# A nanobody against a RelE/StbE toxin, replacement by replacement

The starting design is a nanobody that sits against a mostly helical face of a RelE/StbE family mRNA interferase toxin, part of a type II toxin-antitoxin system from Paracoccaceae. Nothing here has been tested at the bench: the structures and all effects on binding are computed.

Target sequence: MPSARPDWTDEARQDLAAIIAYIAADNPAAADAFLDRIIDRTDSLPHHPHAFRKGRLPGTREMVLHPHYILVYAPRADGILILRLLHSARNWP

Starting design: QVQLVESGGGLVQPGGSLRLSCAASGIPFIVLGSGWYRQAPGKQRELVARSFNPEYLRYADSVKGRFTISRDNDKSTVYLQMNSLKPEDTAVYYCNIIYFGMLTGTLEESWGQGTQVTVSS

A model of the two together, with the target as the first chain:
């Protein structure tokens, strides 16, 4: 399998946009740092699709991006699907 | 991948103004953030201005009050208005966008090839 960049669900794209706006409203420099980290971590994820802990839903895994933010993803034969990006205290699903 | 082309650089006297443009083309995309960086000879590339959707802005301290980042979504273009230019603003200026490709579904980052700004008397 080629190490393609992860796909993002519509919900995950909306999650990222909302989190970036939330952080940027308080501290634009922190929003920059968060976005740089997500790009770096998601670019590396296809190389290590099973490295992070199993998620709360079957077939998913969870990667801690920041002390309060968790990326929920599913490894698949054809790559990585990012399902959600959540604040760690949020009830989900 | 989105292609970015900067324009509007040139030679200008101290105190002058320039407006840089960064035209984006290629597949449909949704912008999360856009920005301008600069690199002077022998120096590291540095952030000059960043715009996050919907309207959160960040500027380097050295350019606050003199530079304004903006965008025209209809033209898929990001601008940098540079006023009160100083010799220390001399650099190659690069635009950058961070976006989701609508066909690919992936989070991507693209850079332009740069435009030279020279401020000297």
């Amino acid at each position: 399998m080629p190490s393609a960049r992860p796909d993002w669900t519509d919900e995950a794209r909306q999650d990222l946009a909302a989190i970036i706006a939330y952080i940027a409203a308080d501290n634009p420099a922190a929003a920059d740092a968060f976005l740089d980290r997500i790009i770096d971590r998601t670019d590396s994820l296809p190389h290590h699709p099973h490295a992070f802990r199993k998620g709360r839903l079957p077939g998913t895994r969870e990667m801690v991006l920041h002390p309060h933010y968790i990326l929920v993803y599913a490894p698949r034969a054809d790559g990585i699907l990012i399902l959600r990006l959540l604040h760690s205290a949020r009830n989900w699903p | 991948q989105v292609q970015l082309v900067e324009s509007g650089g040139g030679l200008v006297q101290p105190g002058g103004s320039l407006r840089l443009s960064c035209a984006a083309s290629g597949i449909p995309f949704i912008v999360l953030g856009s920005g301008w960086y600069r690199q002077a000879p022998g120096k590291q590339r540095e952030l000059v201005a960043r715009s996050f959707n919907p309207e959160y802005l960040r500027y380097a301290d050295s350019v606050k009050g003199r530079f304004t980042i903006s965008r025209d979504n209809d033209k898929s273009t990001v601008y940098l208005q540079m006023n009160s230019l100083k010799p220390e603003d001399t650099a190659v200026y690069y635009c950058n966008i961070i976006y989701f490709g609508m066909l690919t579904g992936t989070l991507e980052e693209s850079w332009g090839q740069g435009t030279q700004v020279t401020v000297s008397s």

Residues are numbered sequentially along each chain, not by an antibody scheme. In the binder's CDR2 loop, Phe52 rests on target Ile20, Ala24, Ala31 and Asp32, and Tyr56 covers target Ala21, Ala24 and Ala25. Binder Arg50 and Arg58 form salt bridges with target Asp32. From CDR1, Leu32 meets target Leu16 and Ala17.

In CDR3, Ile98, Phe100 and Leu107 cover a largely hydrophobic patch made of target Trp8, Arg13, Leu16, Leu35 and Ile39. Nearby, binder Gly105 makes a backbone-to-backbone hydrogen bond with target Trp8, and binder Thr106 leans on target Arg5.

Each round makes replacements in the best design so far, initially this one. The target never changes.

## Round 1

The replacements are Asn53 to Tyr, Ile98 to Phe and Glu109 to Asp. One would expect this variant to bind far more weakly than the starting design. Binder Ile98 had fitted against target Leu35 and Ile39, while the other two residues only grazed the target. The variant cannot be placed reliably, so crowding by the new rings is only a possibility.

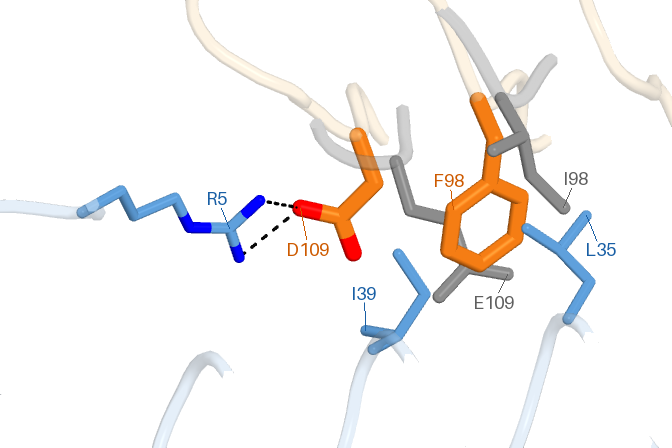
Ile98 to Phe and Glu109 to Asp near target Arg5, Leu35 and Ile39, with old side chains gray, new ones orange and target residues blue. Dashes in these pictures mark polar contacts in a single prediction; the text follows the consensus of the predictions, so the two can differ.

## Round 2

As far as predicted binding goes, changing Arg50 to Tyr, Phe100 to Tyr and Gly101 to Ala is highly detrimental. Uncharged tyrosine cannot keep Arg50's salt bridge to target Asp32, and at position 100 it adds a hydroxyl to a ring that lay against target Trp8, Arg13 and Leu16. Either could hurt, but there is no dependable structure to check.

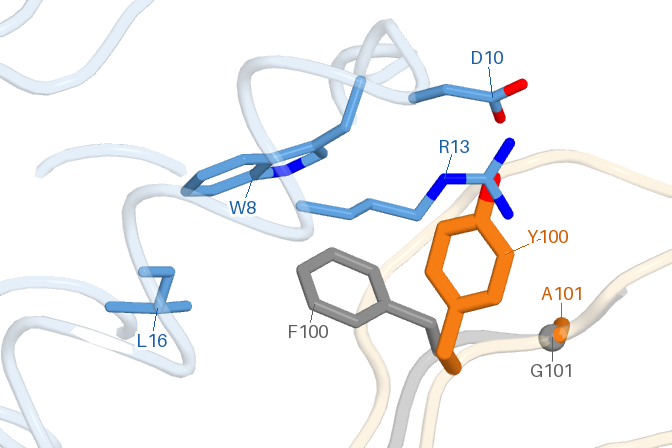
Phe100 to Tyr and Gly101 to Ala, overlaid on the earlier pose, near target Trp8, Asp10, Arg13 and Leu16.

## Round 3

Given Pro54 to Thr, Ile98 to Val, Phe100 to His and Leu107 to Val, the model would expect greatly diminished binding. The CDR3 replacements all shrink side chains that covered the target's hydrophobic patch, and histidine adds polarity. The binder's placement becomes uncertain, plausibly because too little nonpolar surface remains to hold that loop down.

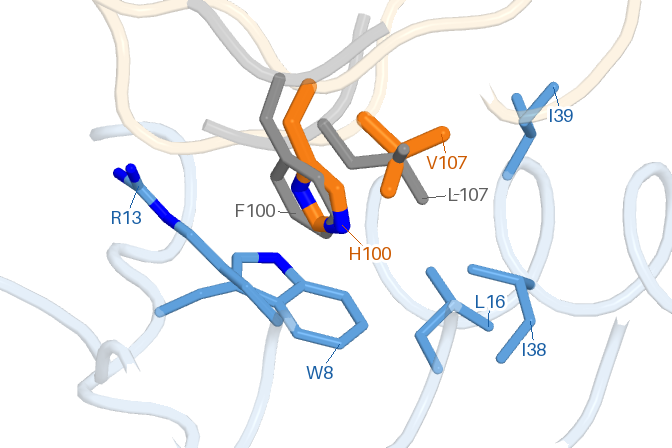
Leu107 to Val and Phe100 to His near target Trp8, Arg13, Leu16 and Ile39.

## Round 4

With Arg50 to Ser, Tyr56 to Trp and Leu107 to Asp, one would expect much weaker binding than from the best design so far. No trustworthy pose emerges. Serine gives up the salt bridge to target Asp32, and aspartate puts a charge where leucine met target Trp8, Leu16 and Ile39. Burying an unpaired charge is usually costly, which makes it a likely contributor.

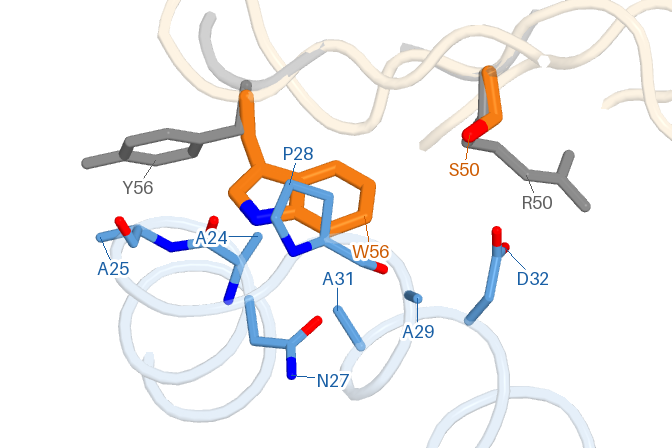
Tyr56 to Trp and Arg50 to Ser, overlaid on the earlier pose, near target Ala24, Ala25, Pro28 and Asp32.

## Round 5

For modelled binding, the combination of Leu32 to Met, Tyr56 to Phe, Gly105 to Ala and Leu107 to Ile is strongly detrimental. Each replacement looks conservative, yet each alters a residue in direct contact with the target. Isoleucine, for example, branches closer to the backbone than leucine. Small mismatches of shape may add up, though the complex is too uncertain to show where.

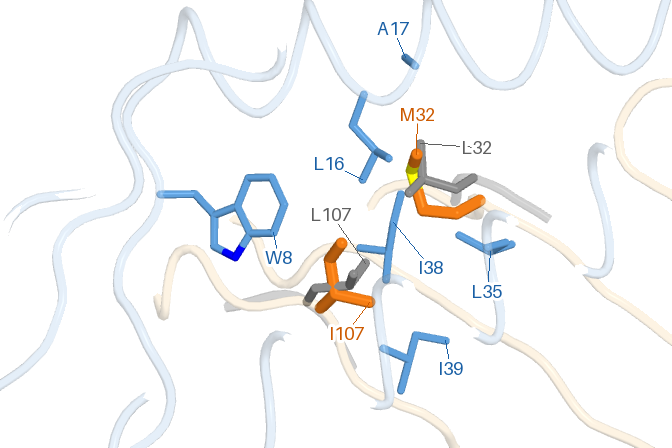
Leu107 to Ile and Leu32 to Met near target Trp8, Leu16, Ala17 and Ile39.

## Round 6

Given Arg58 to Thr alone, the model would expect diminished binding. The arginine lay along target Pro28 and Ala29 and paired with target Asp32. Threonine only brushes the first two and no longer reaches the aspartate, while binder Tyr56 loses target Ala21. The short side chain probably leaves this surface uncovered, although lost charge and lost packing cannot be separated here.

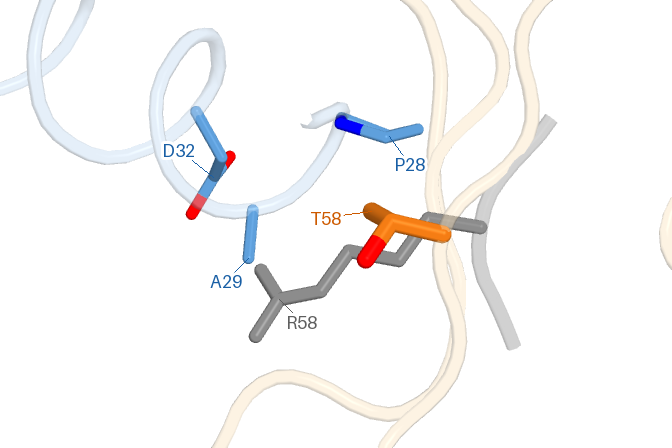
Arg58 to Thr near target Pro28, Ala29 and Asp32.

## Round 7

One would expect a variant with Asn53 to Thr, Phe100 to Lys and Leu107 to Asn to bind far more weakly than the best design so far. Binder Phe100 and Leu107 both lay on target Trp8 and Leu16. Their charged and polar substitutes prefer water, which may explain why the model finds no convincing arrangement.

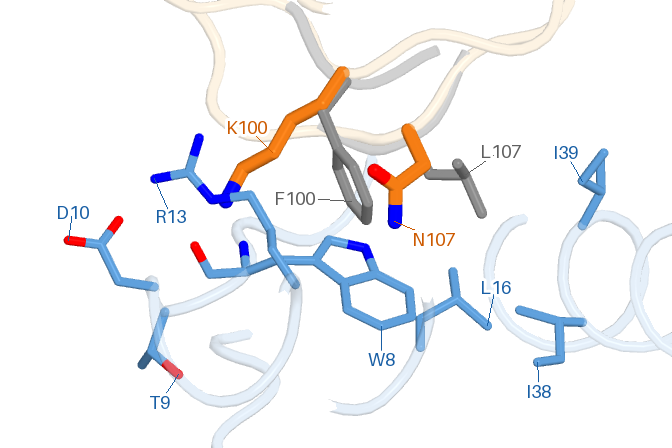
Leu107 to Asn and Phe100 to Lys, overlaid on the earlier pose, near target Trp8, Arg13, Leu16 and Ile39.

## Round 8

This round combines Phe52 to Trp, Arg58 to Pro, Phe100 to Tyr and Glu109 to Ser. As far as predicted binding goes, it is very detrimental. Both phenylalanines were already well surrounded by target residues and may have little room to grow. Proline also removes a salt bridge to target Asp32 and constrains the backbone. Without a reliable pose, no single cause stands out.

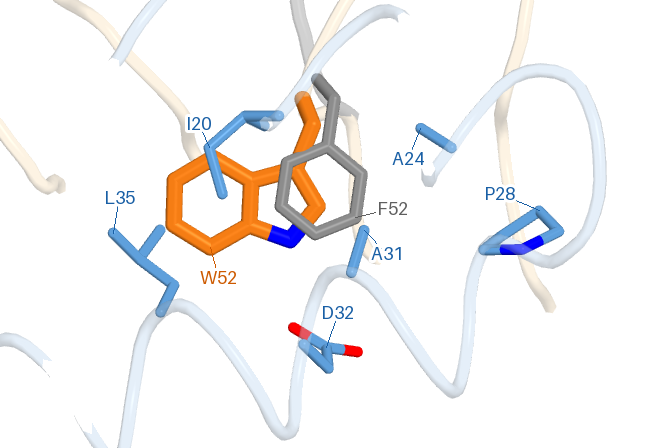
Phe52 to Trp, overlaid on the earlier pose, near target Ile20, Ala24, Ala31 and Asp32.

## Round 9

Given Pro54 to Val, Tyr56 to Glu, Phe100 to Leu and Thr104 to Asn, the model would expect reduced binding. Binder Val54 now covers target Ala21, Ala24 and Ala25, and Glu56 keeps the latter two. Binder Leu100 retains the ring's partners, and Asn104, like the threonine, only skims target Asp7.

Elsewhere, binder Leu32, Phe52 and Leu107 gain target Leu35, Pro28 and Ile38 respectively, while binder Thr106 loses target Arg5. These contacts do not readily explain the decline.

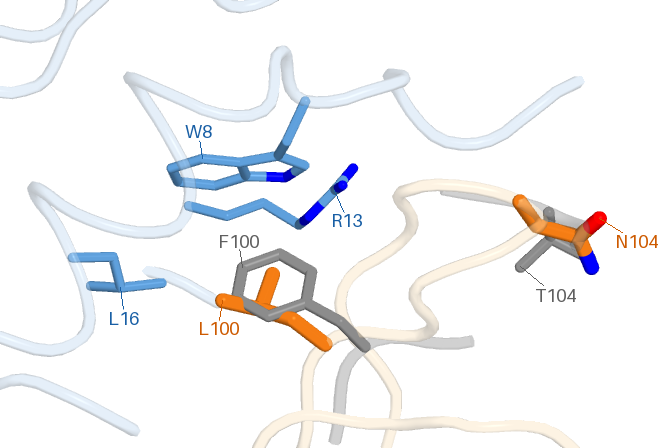
Phe100 to Leu and Thr104 to Asn, with target Trp8, Arg13 and Leu16.

## Round 10

One would expect the Phe52 to Tyr variant to bind more weakly than the best design so far. The ring keeps target Ile20, Ala31 and Asp32, trades target Ala24 for Leu35, and gains a hydrogen bond to Asp32. That bond may not repay the cost of taking a hydroxyl out of water and fitting it into a mostly nonpolar site.

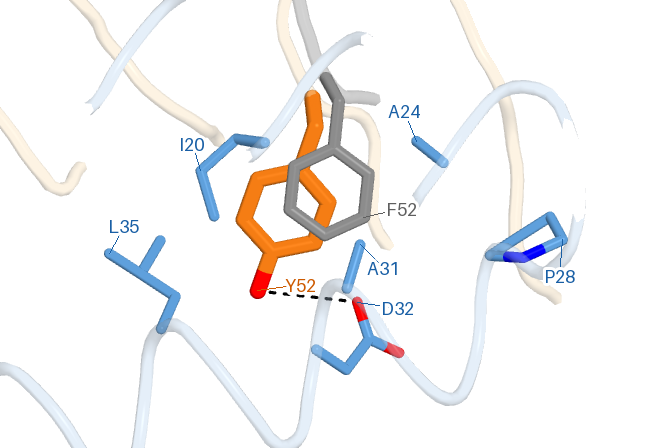
Phe52 to Tyr near target Ile20, Ala24, Ala31, Asp32 and Leu35.

## Round 11

For computed binding, Phe52 to Ala is severely detrimental. A methyl group cannot span the surface from target Ile20 to Asp32 as the ring did, and the binder no longer has a well-defined placement. Because this replacement comes alone, it is good evidence that Phe52 anchors the modelled interface.

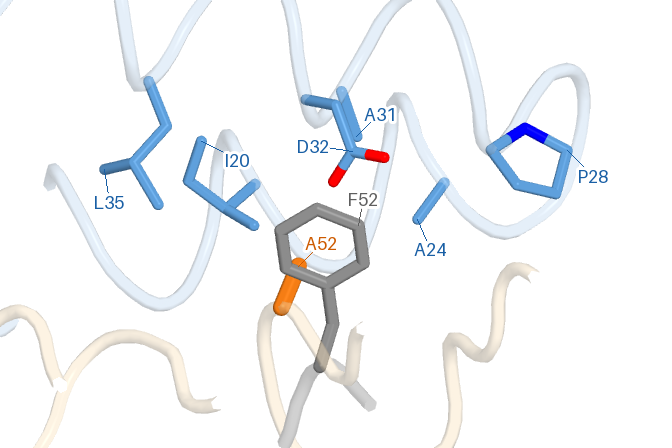
Phe52 to Ala near target Ile20, Ala24, Ala31 and Asp32.

## Round 12

Given Phe52 to Asn, Ile98 to Met, Thr106 to Val and Glu109 to Leu, the model would expect sharply diminished binding. No credible pose is found. Losing the Phe52 ring could suffice, judging by round 11, but the side chains facing target Arg5, Leu35 and Ile39 change too.

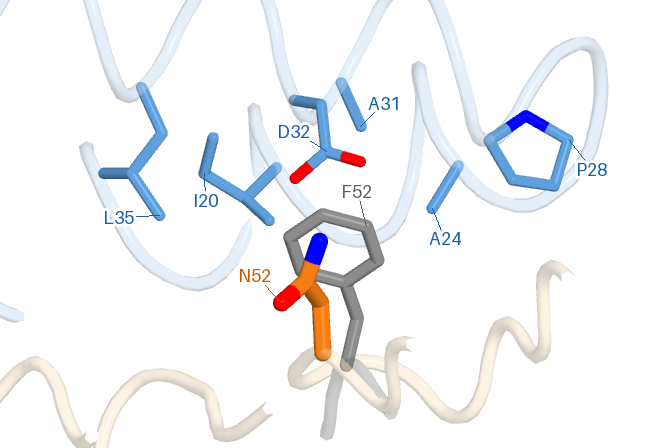
Phe52 to Asn, overlaid on the earlier pose, near target Ile20, Ala24, Ala31 and Asp32.

## Round 13

With Asn53 to Ile, Tyr56 to Phe and Arg58 to Tyr, one would expect weaker binding than from the starting design, still the best design so far. Binder Ile53 picks up target Ala17, and Phe56 keeps the tyrosine's contacts. Binder Tyr58 covers target Pro28 and Ala29 but does not engage Asp32, and binder Gly105 loses its hydrogen bond to target Trp8. These losses may outweigh the new packing, which includes binder Phe52 on target Pro28.

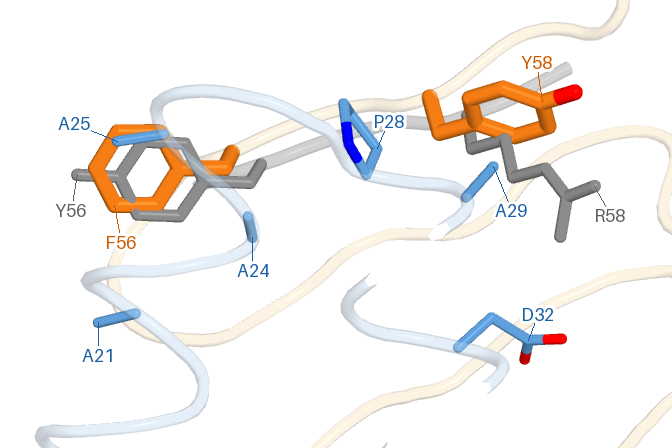
Tyr56 to Phe and Arg58 to Tyr near target Ala24, Ala25, Pro28, Ala29 and Asp32.

## Round 14

As far as predicted binding goes, Ile30 to Met is beneficial, and it is carried forward. This CDR1 isoleucine had no lasting contact, and methionine only grazes target Arg13 and Ala17. The benefit may therefore be indirect, through a small change in how the loops sit: binder Phe29 now rests on target Arg13 and binder Phe52 reaches target Pro28, although binder Tyr56 leaves target Ala21.

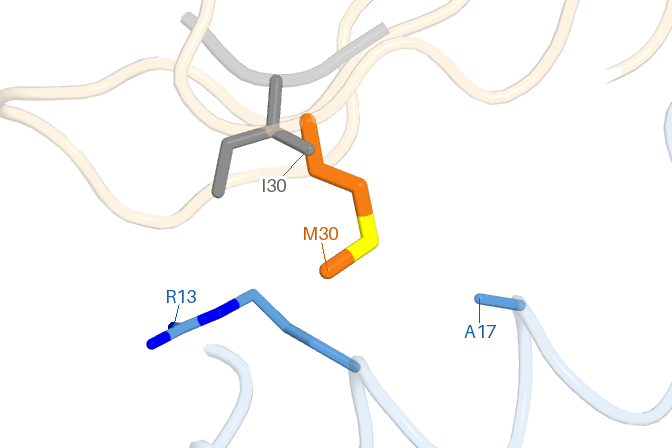
Ile30 to Met near target Arg13 and Ala17.

## Round 15

Given Gly33 to Ala, Asn53 to Ile and Gly105 to Ser on top of Met30, the model would expect improved binding, and all three are kept. Binder Ala33 lightly touches target Leu35. Binder Ile53 settles on target Ile20, whereas asparagine only brushed target Ala21, and Ser105 preserves the backbone bond to target Trp8. Binder Tyr56 regains target Ala21, while Arg58 loses packing against target Asp32 but keeps the salt bridge.

Added hydrophobic contact and a less flexible backbone could both help. Ile53 also appeared in the unsuccessful round 13, so it cannot take the credit alone.

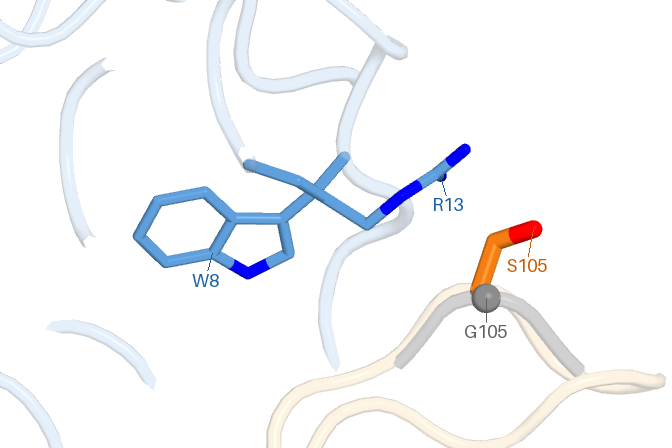
Gly105 to Ser near target Trp8 and Arg13.

## Round 16

With Pro54 to Gly, Tyr56 to Ser, Arg58 to Leu and Gly101 to Asn, one would expect tighter binding than from the best design so far, and all four are kept. Binder Ser56 trades the ring's broad coverage for hydrogen bonds to the backbone of target Ala24 and Ala25, while still touching Ala24. Binder Leu58 forfeits the salt bridge but lies against target Pro28, Ala29 and Asp32, suggesting that covering this surface can stand in for charge.

Binder Gly54 remains marginal at target Ala21, and Asn101 makes no stable contact, though its neighbor Met102 now meets target Arg13. The individual contributions remain unresolved.

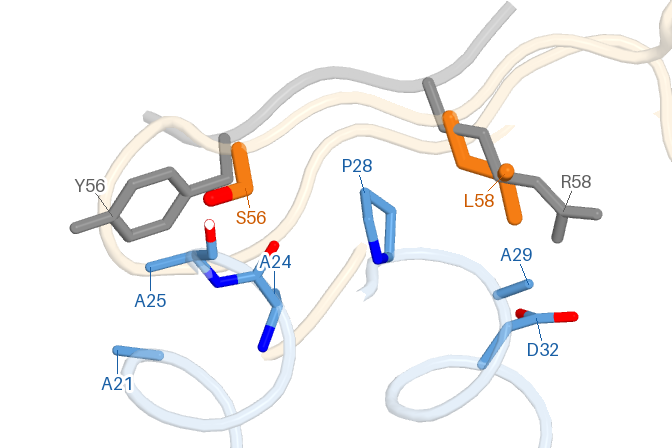
Arg58 to Leu and Tyr56 to Ser near target Ala24, Ala25, Pro28, Ala29 and Asp32.

## What this target wants from a binder

The best design overall comes from round 16 and is predicted to bind far better than the start, with a confidently modelled interface. It carries Met30, Ala33, Ile53, Gly54, Ser56, Leu58, Asn101 and Ser105.

Final design: QVQLVESGGGLVQPGGSLRLSCAASGIPFMVLASGWYRQAPGKQRELVARSFIGESLLYADSVKGRFTISRDNDKSTVYLQMNSLKPEDTAVYYCNIIYFNMLTSTLEESWGQGTQVTVSS

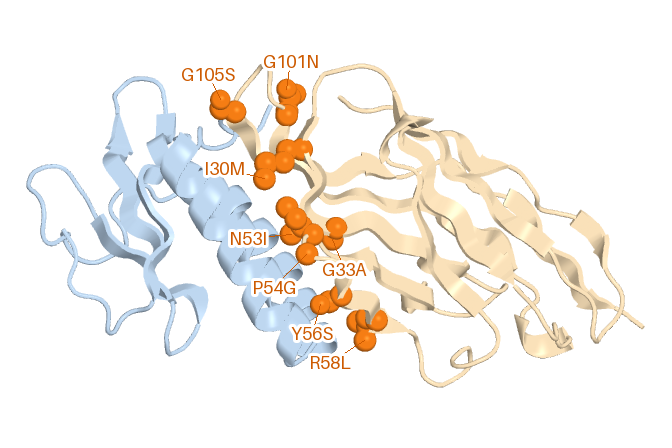
The whole final complex, with the target pale blue, the binder pale orange and side chains that differ from the start as orange spheres.

The predictions most clearly favor phenylalanine at binder position 52, which finishes against target Ala24, Pro28, Ala31, Asp32 and Leu35. Tyrosine there is worse, and alanine much worse. They also favor keeping binder Leu32, Ile98, Phe100 and Leu107 on the target's hydrophobic surface and binder Arg50 paired with target Asp32, though these positions were changed only in combinations.

Around that core, the predictions favor methionine at binder position 30. As parts of combinations, they favor a hydrophobic isoleucine at 53, a small hydrogen-bonding serine at 56, and a side chain at 58 that reaches from target Pro28 to Asp32. Binder Ser105 keeps the backbone bond to target Trp8 and, in the final complex, also hydrogen-bonds to target Arg13.

The predictions argue against putting charged or polar side chains on the patch around target Trp8 and Leu16, shortening binder position 58 to threonine, or reshaping several core contacts at once. They favor leaving the core intact and improving the fit around its edges.